# Designing a minibinder against ribonuclease P protein

The target is the ribonuclease P protein component from Magnetovibrio sp.

Target sequence: MPTVQSNSVTITRLKRRSDFVSITRRGQKWATPGLVLQSHRRKGAETTSRDGIRVGFTVTKKVGNAVIRNRARRRLKAVAGDIIATHGQDLTDYVLIGRAGTLKRPYALLVSDLKTAMQRLNAYRA

Starting binder: EFTLSEEDYKKAYKFFLSKVKKSPDFTQEDYEDIVGFIESISEFFAAMLAKDGSEEEYLEAFNQAYNILWGIWAEVLEEFEEEEEENQ

Every structure and effect here comes from computational prediction, and no binding was measured.

## The binder's loop and helices

What happens if the starting binder, our initial reference, takes D33->L, N67->D and E81->K?

Result: The trio is expected to reduce affinity. In the reference, helix 2's D33 pairs with target K61, while helix 3's N67 grazes target K29 and E81 touches target S18. The candidate cannot be placed reliably, leaving the cause unclear.

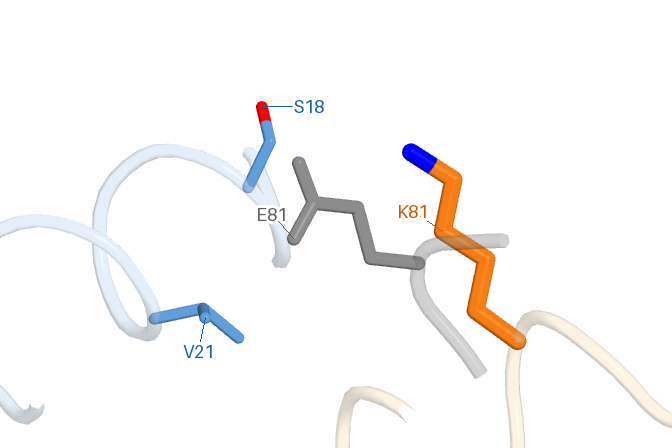
E81->K overlaid on the earlier pose near target S18 and V21, with the old side chain gray, the new orange and target residues blue. Here and below, any dashes link polar atoms that lie close in one sampled model; the text goes by what most predictions agree on, which may be fewer bonds.

What does F26->L do in the binder's loop?

Result: Predicted affinity is about the same. The aromatic ring rests against target F20, whereas the smaller leucine leans on target R17. Binder Q28 picks up F20, perhaps compensating.

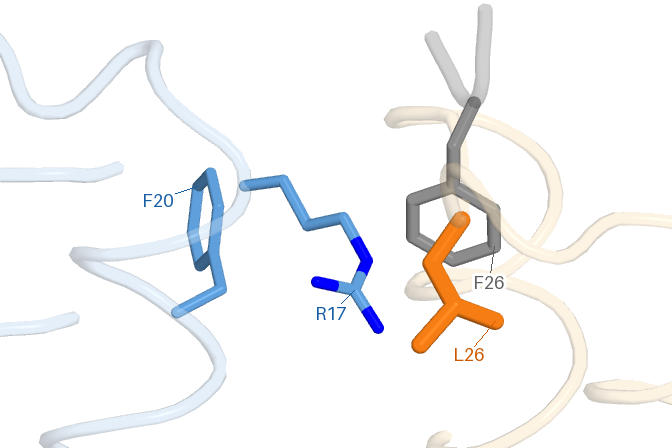
F26->L beside target R17 and F20.

How about S23->N in the same loop?

Result: Affinity is expected to hold steady. Neither polar side chain makes lasting contact with the target.

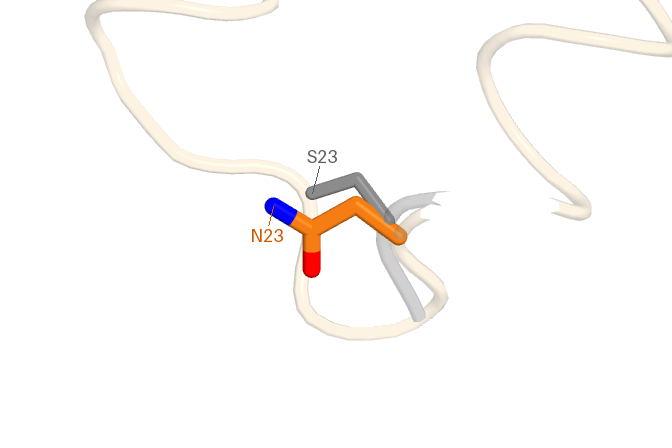
S23->N, old binder overlaid on the new pose, with no target residue near enough to draw.

## Helix 3 and its neighbours

What does E81->M bring, late in helix 3?

Result: Little change in affinity is predicted. Methionine trades glutamate's contact with target S18 for a hydrophobic one with target V21, while binder D33 loses its salt bridge to target K61.

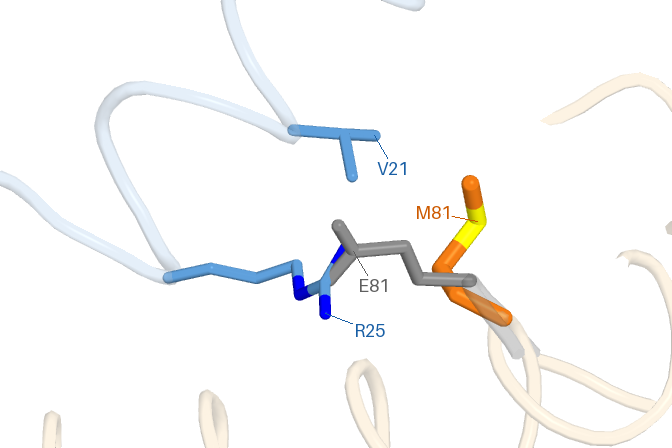
E81->M near target V21 and R25, old binder overlaid on the new pose.

How do N63->Q, W70->M and E81->D fare together?

Result: They are expected to leave affinity roughly unchanged. Q63 keeps asparagine's hydrogen bond to the target A31 backbone, M70 covers target T24 and K29 as tryptophan does, and D81 leaves target S18 to brush V21. Preserving the main contacts may explain the tolerance.

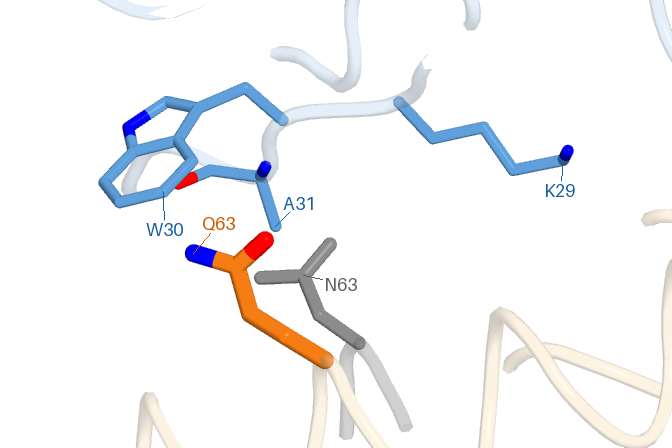
N63->Q beside target K29, W30 and A31.

What about shortening a helix 3 acid with E78->D?

Result: This is expected to enhance affinity greatly, and it becomes the reference. Glutamate lies against target V21 and R25 and forms a salt bridge with R25; aspartate keeps only the bridge. Elsewhere, binder Y31 and W73 gain contacts with target T24, and binder L59 with target T32. The shorter acid may let the binder settle more closely.

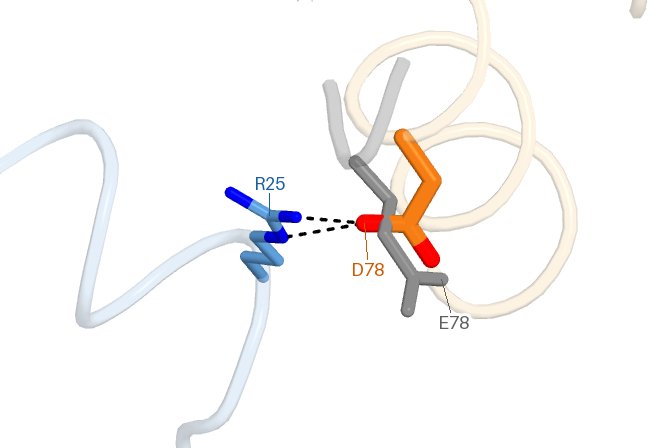
E78->D with target R25, old binder overlaid on the new pose.

## Along both helices

What follows from E32->A and E43->R in helix 2, plus D78->E?

Result: The combination is expected to reduce affinity sharply. Alanine only skims target T58, where E32 rests. R43 gives up the salt bridge to target K62, and E78 touches target R25 without pairing with it. Losing acid–base pairs on this basic surface plausibly hurts, though the swaps cannot be separated.

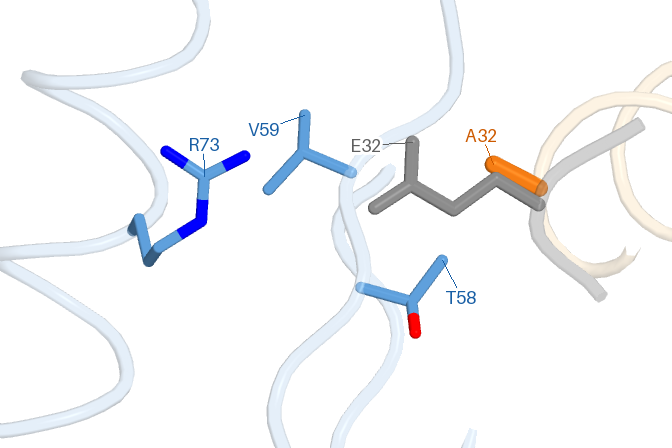
E32->A near target T58, V59 and R73.

How does the reference respond to F26->L, Q28->E and L77->F?

Result: Together they are expected to enhance affinity, and all carry forward. L26 keeps target F20 and V21 and trades R17 for T24. E28, in helix 2, touches target F20 just as glutamine does. On helix 3, F77 spans target V21 and R25, where leucine reaches only R25. Broader coverage of this target helix may help, but no swap earns the credit alone.

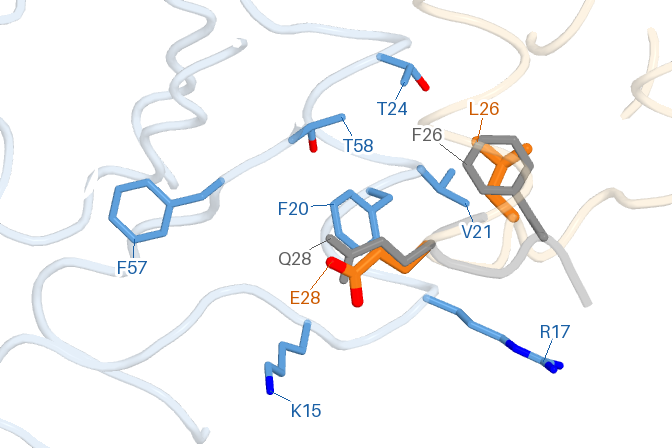
F26->L and Q28->E among target K15, R17, F20, V21, T24, F57 and T58.

What do E39->D in helix 2 and E55->K and L59->I in helix 3 do?

Result: They are expected to reduce affinity. D39 keeps its salt bridge to target K62 and adds one to R99, but no longer lies against K62. K55 loses a faint contact with target P33. Isoleucine, branched near the backbone, retains target P33 but drops A31 and T32, which may outweigh the added bridge.

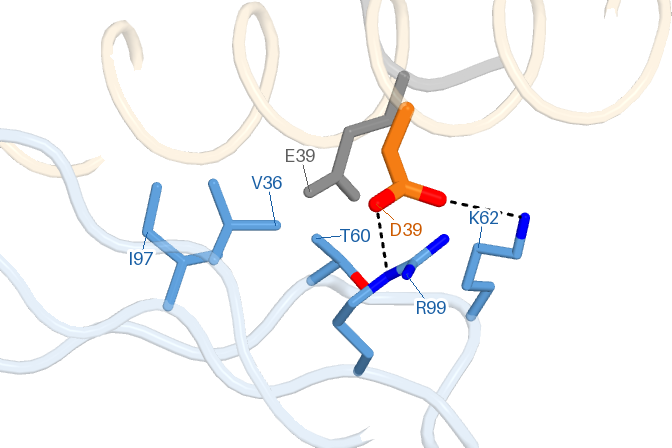
E39->D near target V36, T60, K62, I97 and R99.

What does F62->R do on helix 3?

Result: A large reduction in affinity is expected. F62 sits against target A31, and with arginine no dependable pose emerges. A positive charge probably suits this nonpolar spot poorly, especially near target R99.

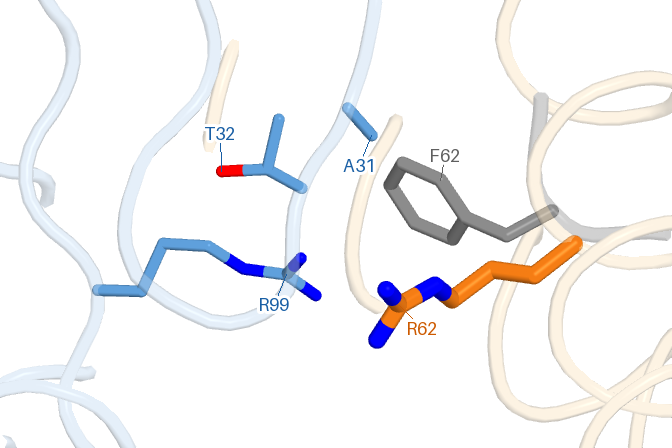
F62->R near target A31, T32 and R99.

And L26->F with L59->I and E81->K?

Result: This candidate is expected to reduce affinity substantially. F26 touches the same target residues as leucine, while I59 again leaves target A31 and T32. E81 forms a salt bridge with target R25 in the reference, so lysine puts like charges together, a likely contributor.

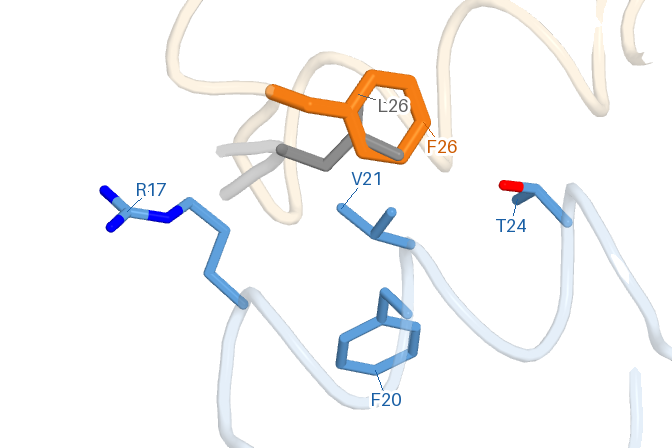
L26->F beside target R17, F20, V21 and T24.

## Facing the target's strands

What difference does V35->I make in helix 2?

Result: It is expected to enhance affinity markedly and becomes the reference. Both side chains meet target T60 and I97, so the extra carbon may simply fill that space better. Binder Y31 also moves its hydrogen bond from target Q38 to T58, and binder L26 gains a backbone hydrogen bond with target R17.

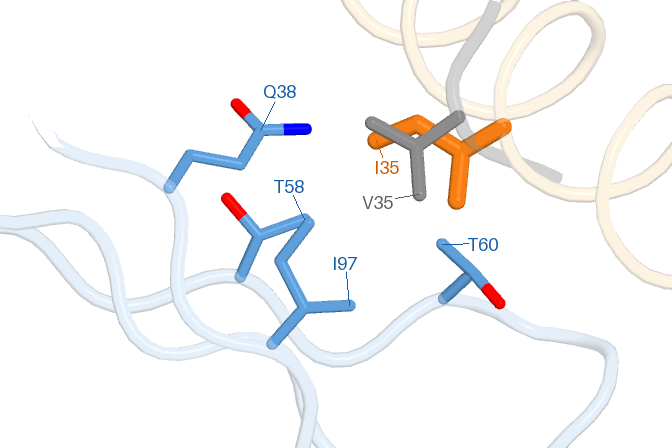
V35->I among target Q38, T58, T60 and I97.

How does N63->Q fare on its own?

Result: Here it is expected to reduce affinity strongly. Glutamine keeps target W30 and the A31 backbone hydrogen bond, but loses its snug contact with A31. It also bonds to the target K29 backbone, while binder N67 loses that bond. The same swap is tolerated in the earlier trio, so the cost of its length seems to depend on the surroundings.

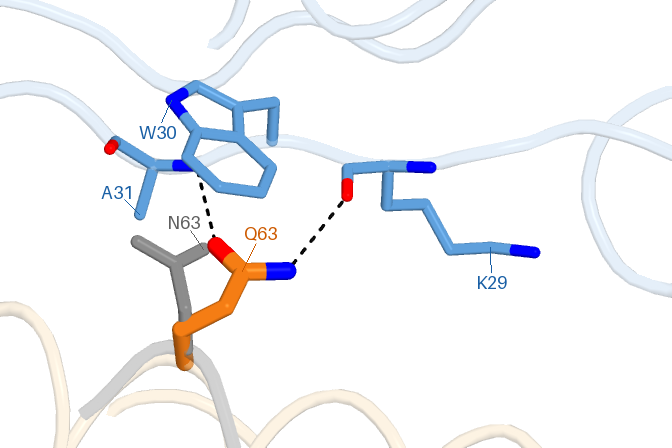
N63->Q against target K29, W30 and A31.

What comes of I35->L, L59->M and D78->Y?

Result: The set is expected to reduce affinity steeply. L35 adds target T58 to its contacts, and M59 extends from target T32 to A31 and P33. Y78, however, lies against target R25 with no charge to pair with it. Touching more residues does not guarantee a better fit.

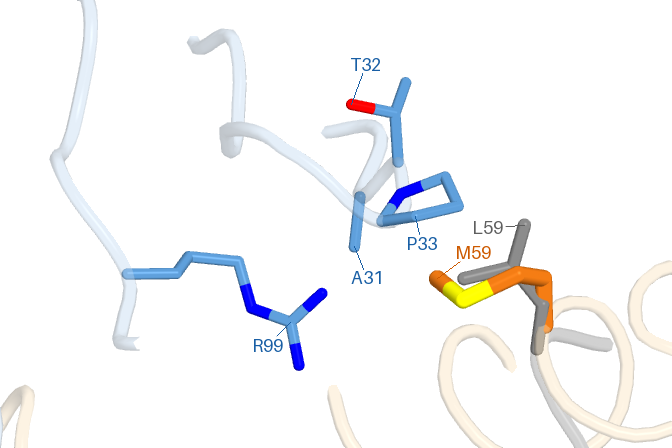
L59->M near target A31, T32, P33 and R99.

## Around the target's R17–R25 helix

What happens with W70->R on helix 3?

Result: Expected affinity falls a long way. Tryptophan covers target T24 and K29, whereas the arginine candidate finds no convincing placement. Since methionine is tolerated here alongside other swaps, positive charge near K29 seems a likelier problem than losing the ring.

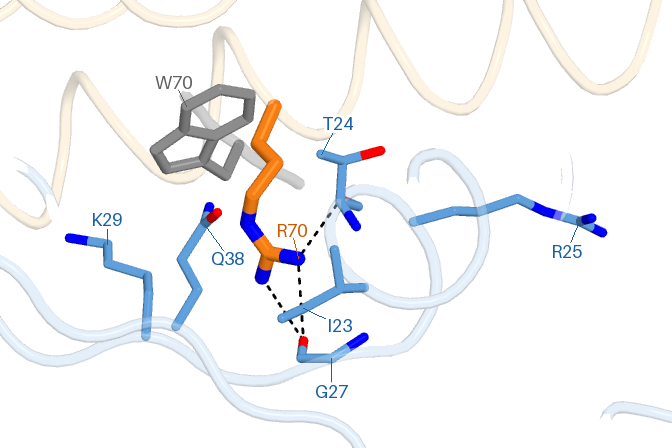
W70->R near target I23, T24, R25, G27, K29 and Q38.

What about L26->F, L59->A and E81->R?

Result: These are expected to reduce affinity considerably. F26 keeps target V21 but loses the backbone hydrogen bond with R17. Small A59 no longer reaches target T32, and R81 forfeits the salt bridge to target R25. Any of these losses could contribute.

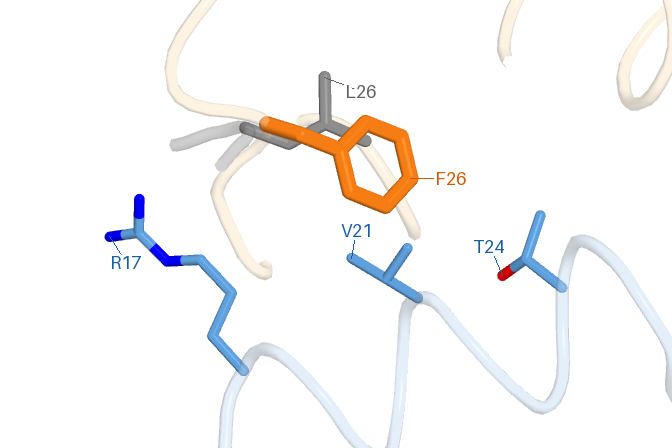
L26->F beside target R17, V21 and T24.

How does the binder take I35->M, A74->V and D78->N?

Result: They are expected to reduce affinity greatly. The swaps alter the fit against target T60 and I97, add bulk where A74 meets target R25, and neutralize an acid paired with R25. Without a trustworthy pose, the cause stays open.

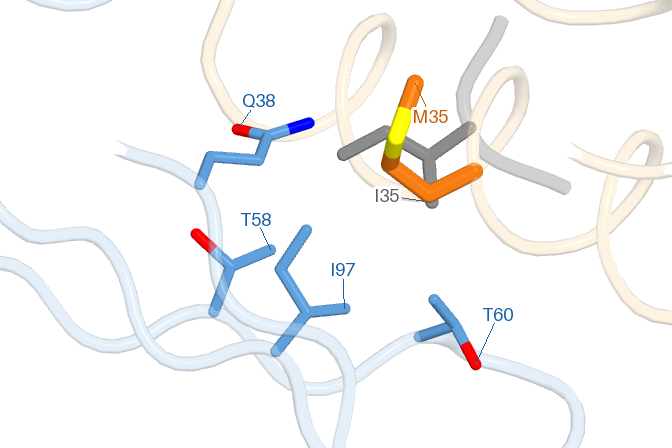
I35->M near target Q38, T58, T60 and I97.

What do L26->I, Y31->H and I35->L do?

Result: Affinity is expected to drop sharply. I26 keeps the backbone bond with target R17 but loses V21, and L35 again adds target T58. Helix 2's Y31 rests against target F20 and T58 and hydrogen-bonds to T58; the smaller histidine merely brushes target T24. That lost anchor is a plausible cause, though not an isolated one.

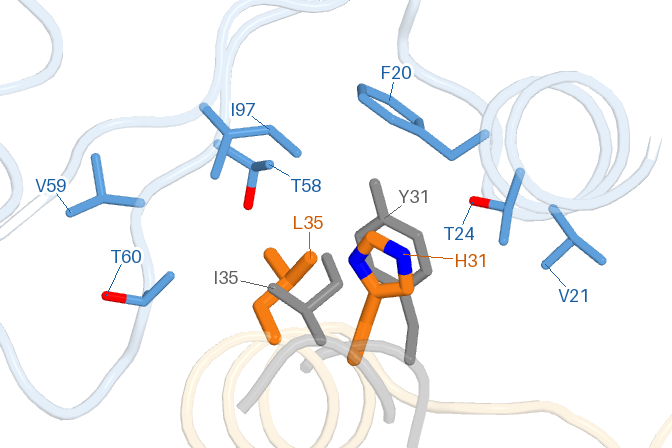
Y31->H and I35->L among target F20, V21, T24, T58, V59, T60 and I97.

## What this target wants

The best design carries F26->L, Q28->E, V35->I, L77->F and E78->D. It has a confidently modelled interface and is expected to enhance affinity greatly over the start.

Final binder: EFTLSEEDYKKAYKFFLSKVKKSPDLTEEDYEDIIGFIESISEFFAAMLAKDGSEEEYLEAFNQAYNILWGIWAEVFDEFEEEEEENQ

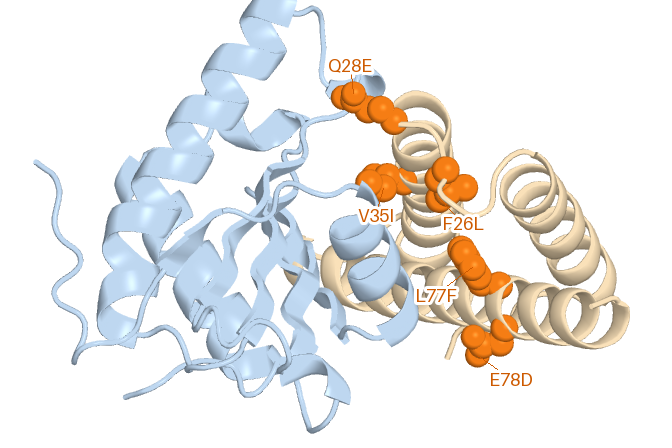
The final complex, target pale blue and binder pale orange, with side chains that differ from the start as orange spheres.

The predictions favor nonpolar surfaces backed by well-placed acids. Against the target's R17–R25 helix, they favor binder L26, aromatic Y31, W70, W73 and F77, and small A74, with D78 and E81 pairing with target R25. Binder E43 similarly meets target K62.

Along target K29–T32, they favor hydrophobic L59, F62 and Y66, with N63 and N67 hydrogen-bonding to the backbone. Isoleucine at binder position 35 suits target T60 and I97. The clearest single gains, D78 and I35, each change just one carbon.

The predictions argue against arginine at binder positions 62 and 70 and, in the final setting, glutamine at 63. Less certainly, since these swaps come in groups, avoid positive charge at 43 or 81, removing the acid at 78, shrinking Y31 and replacing L59.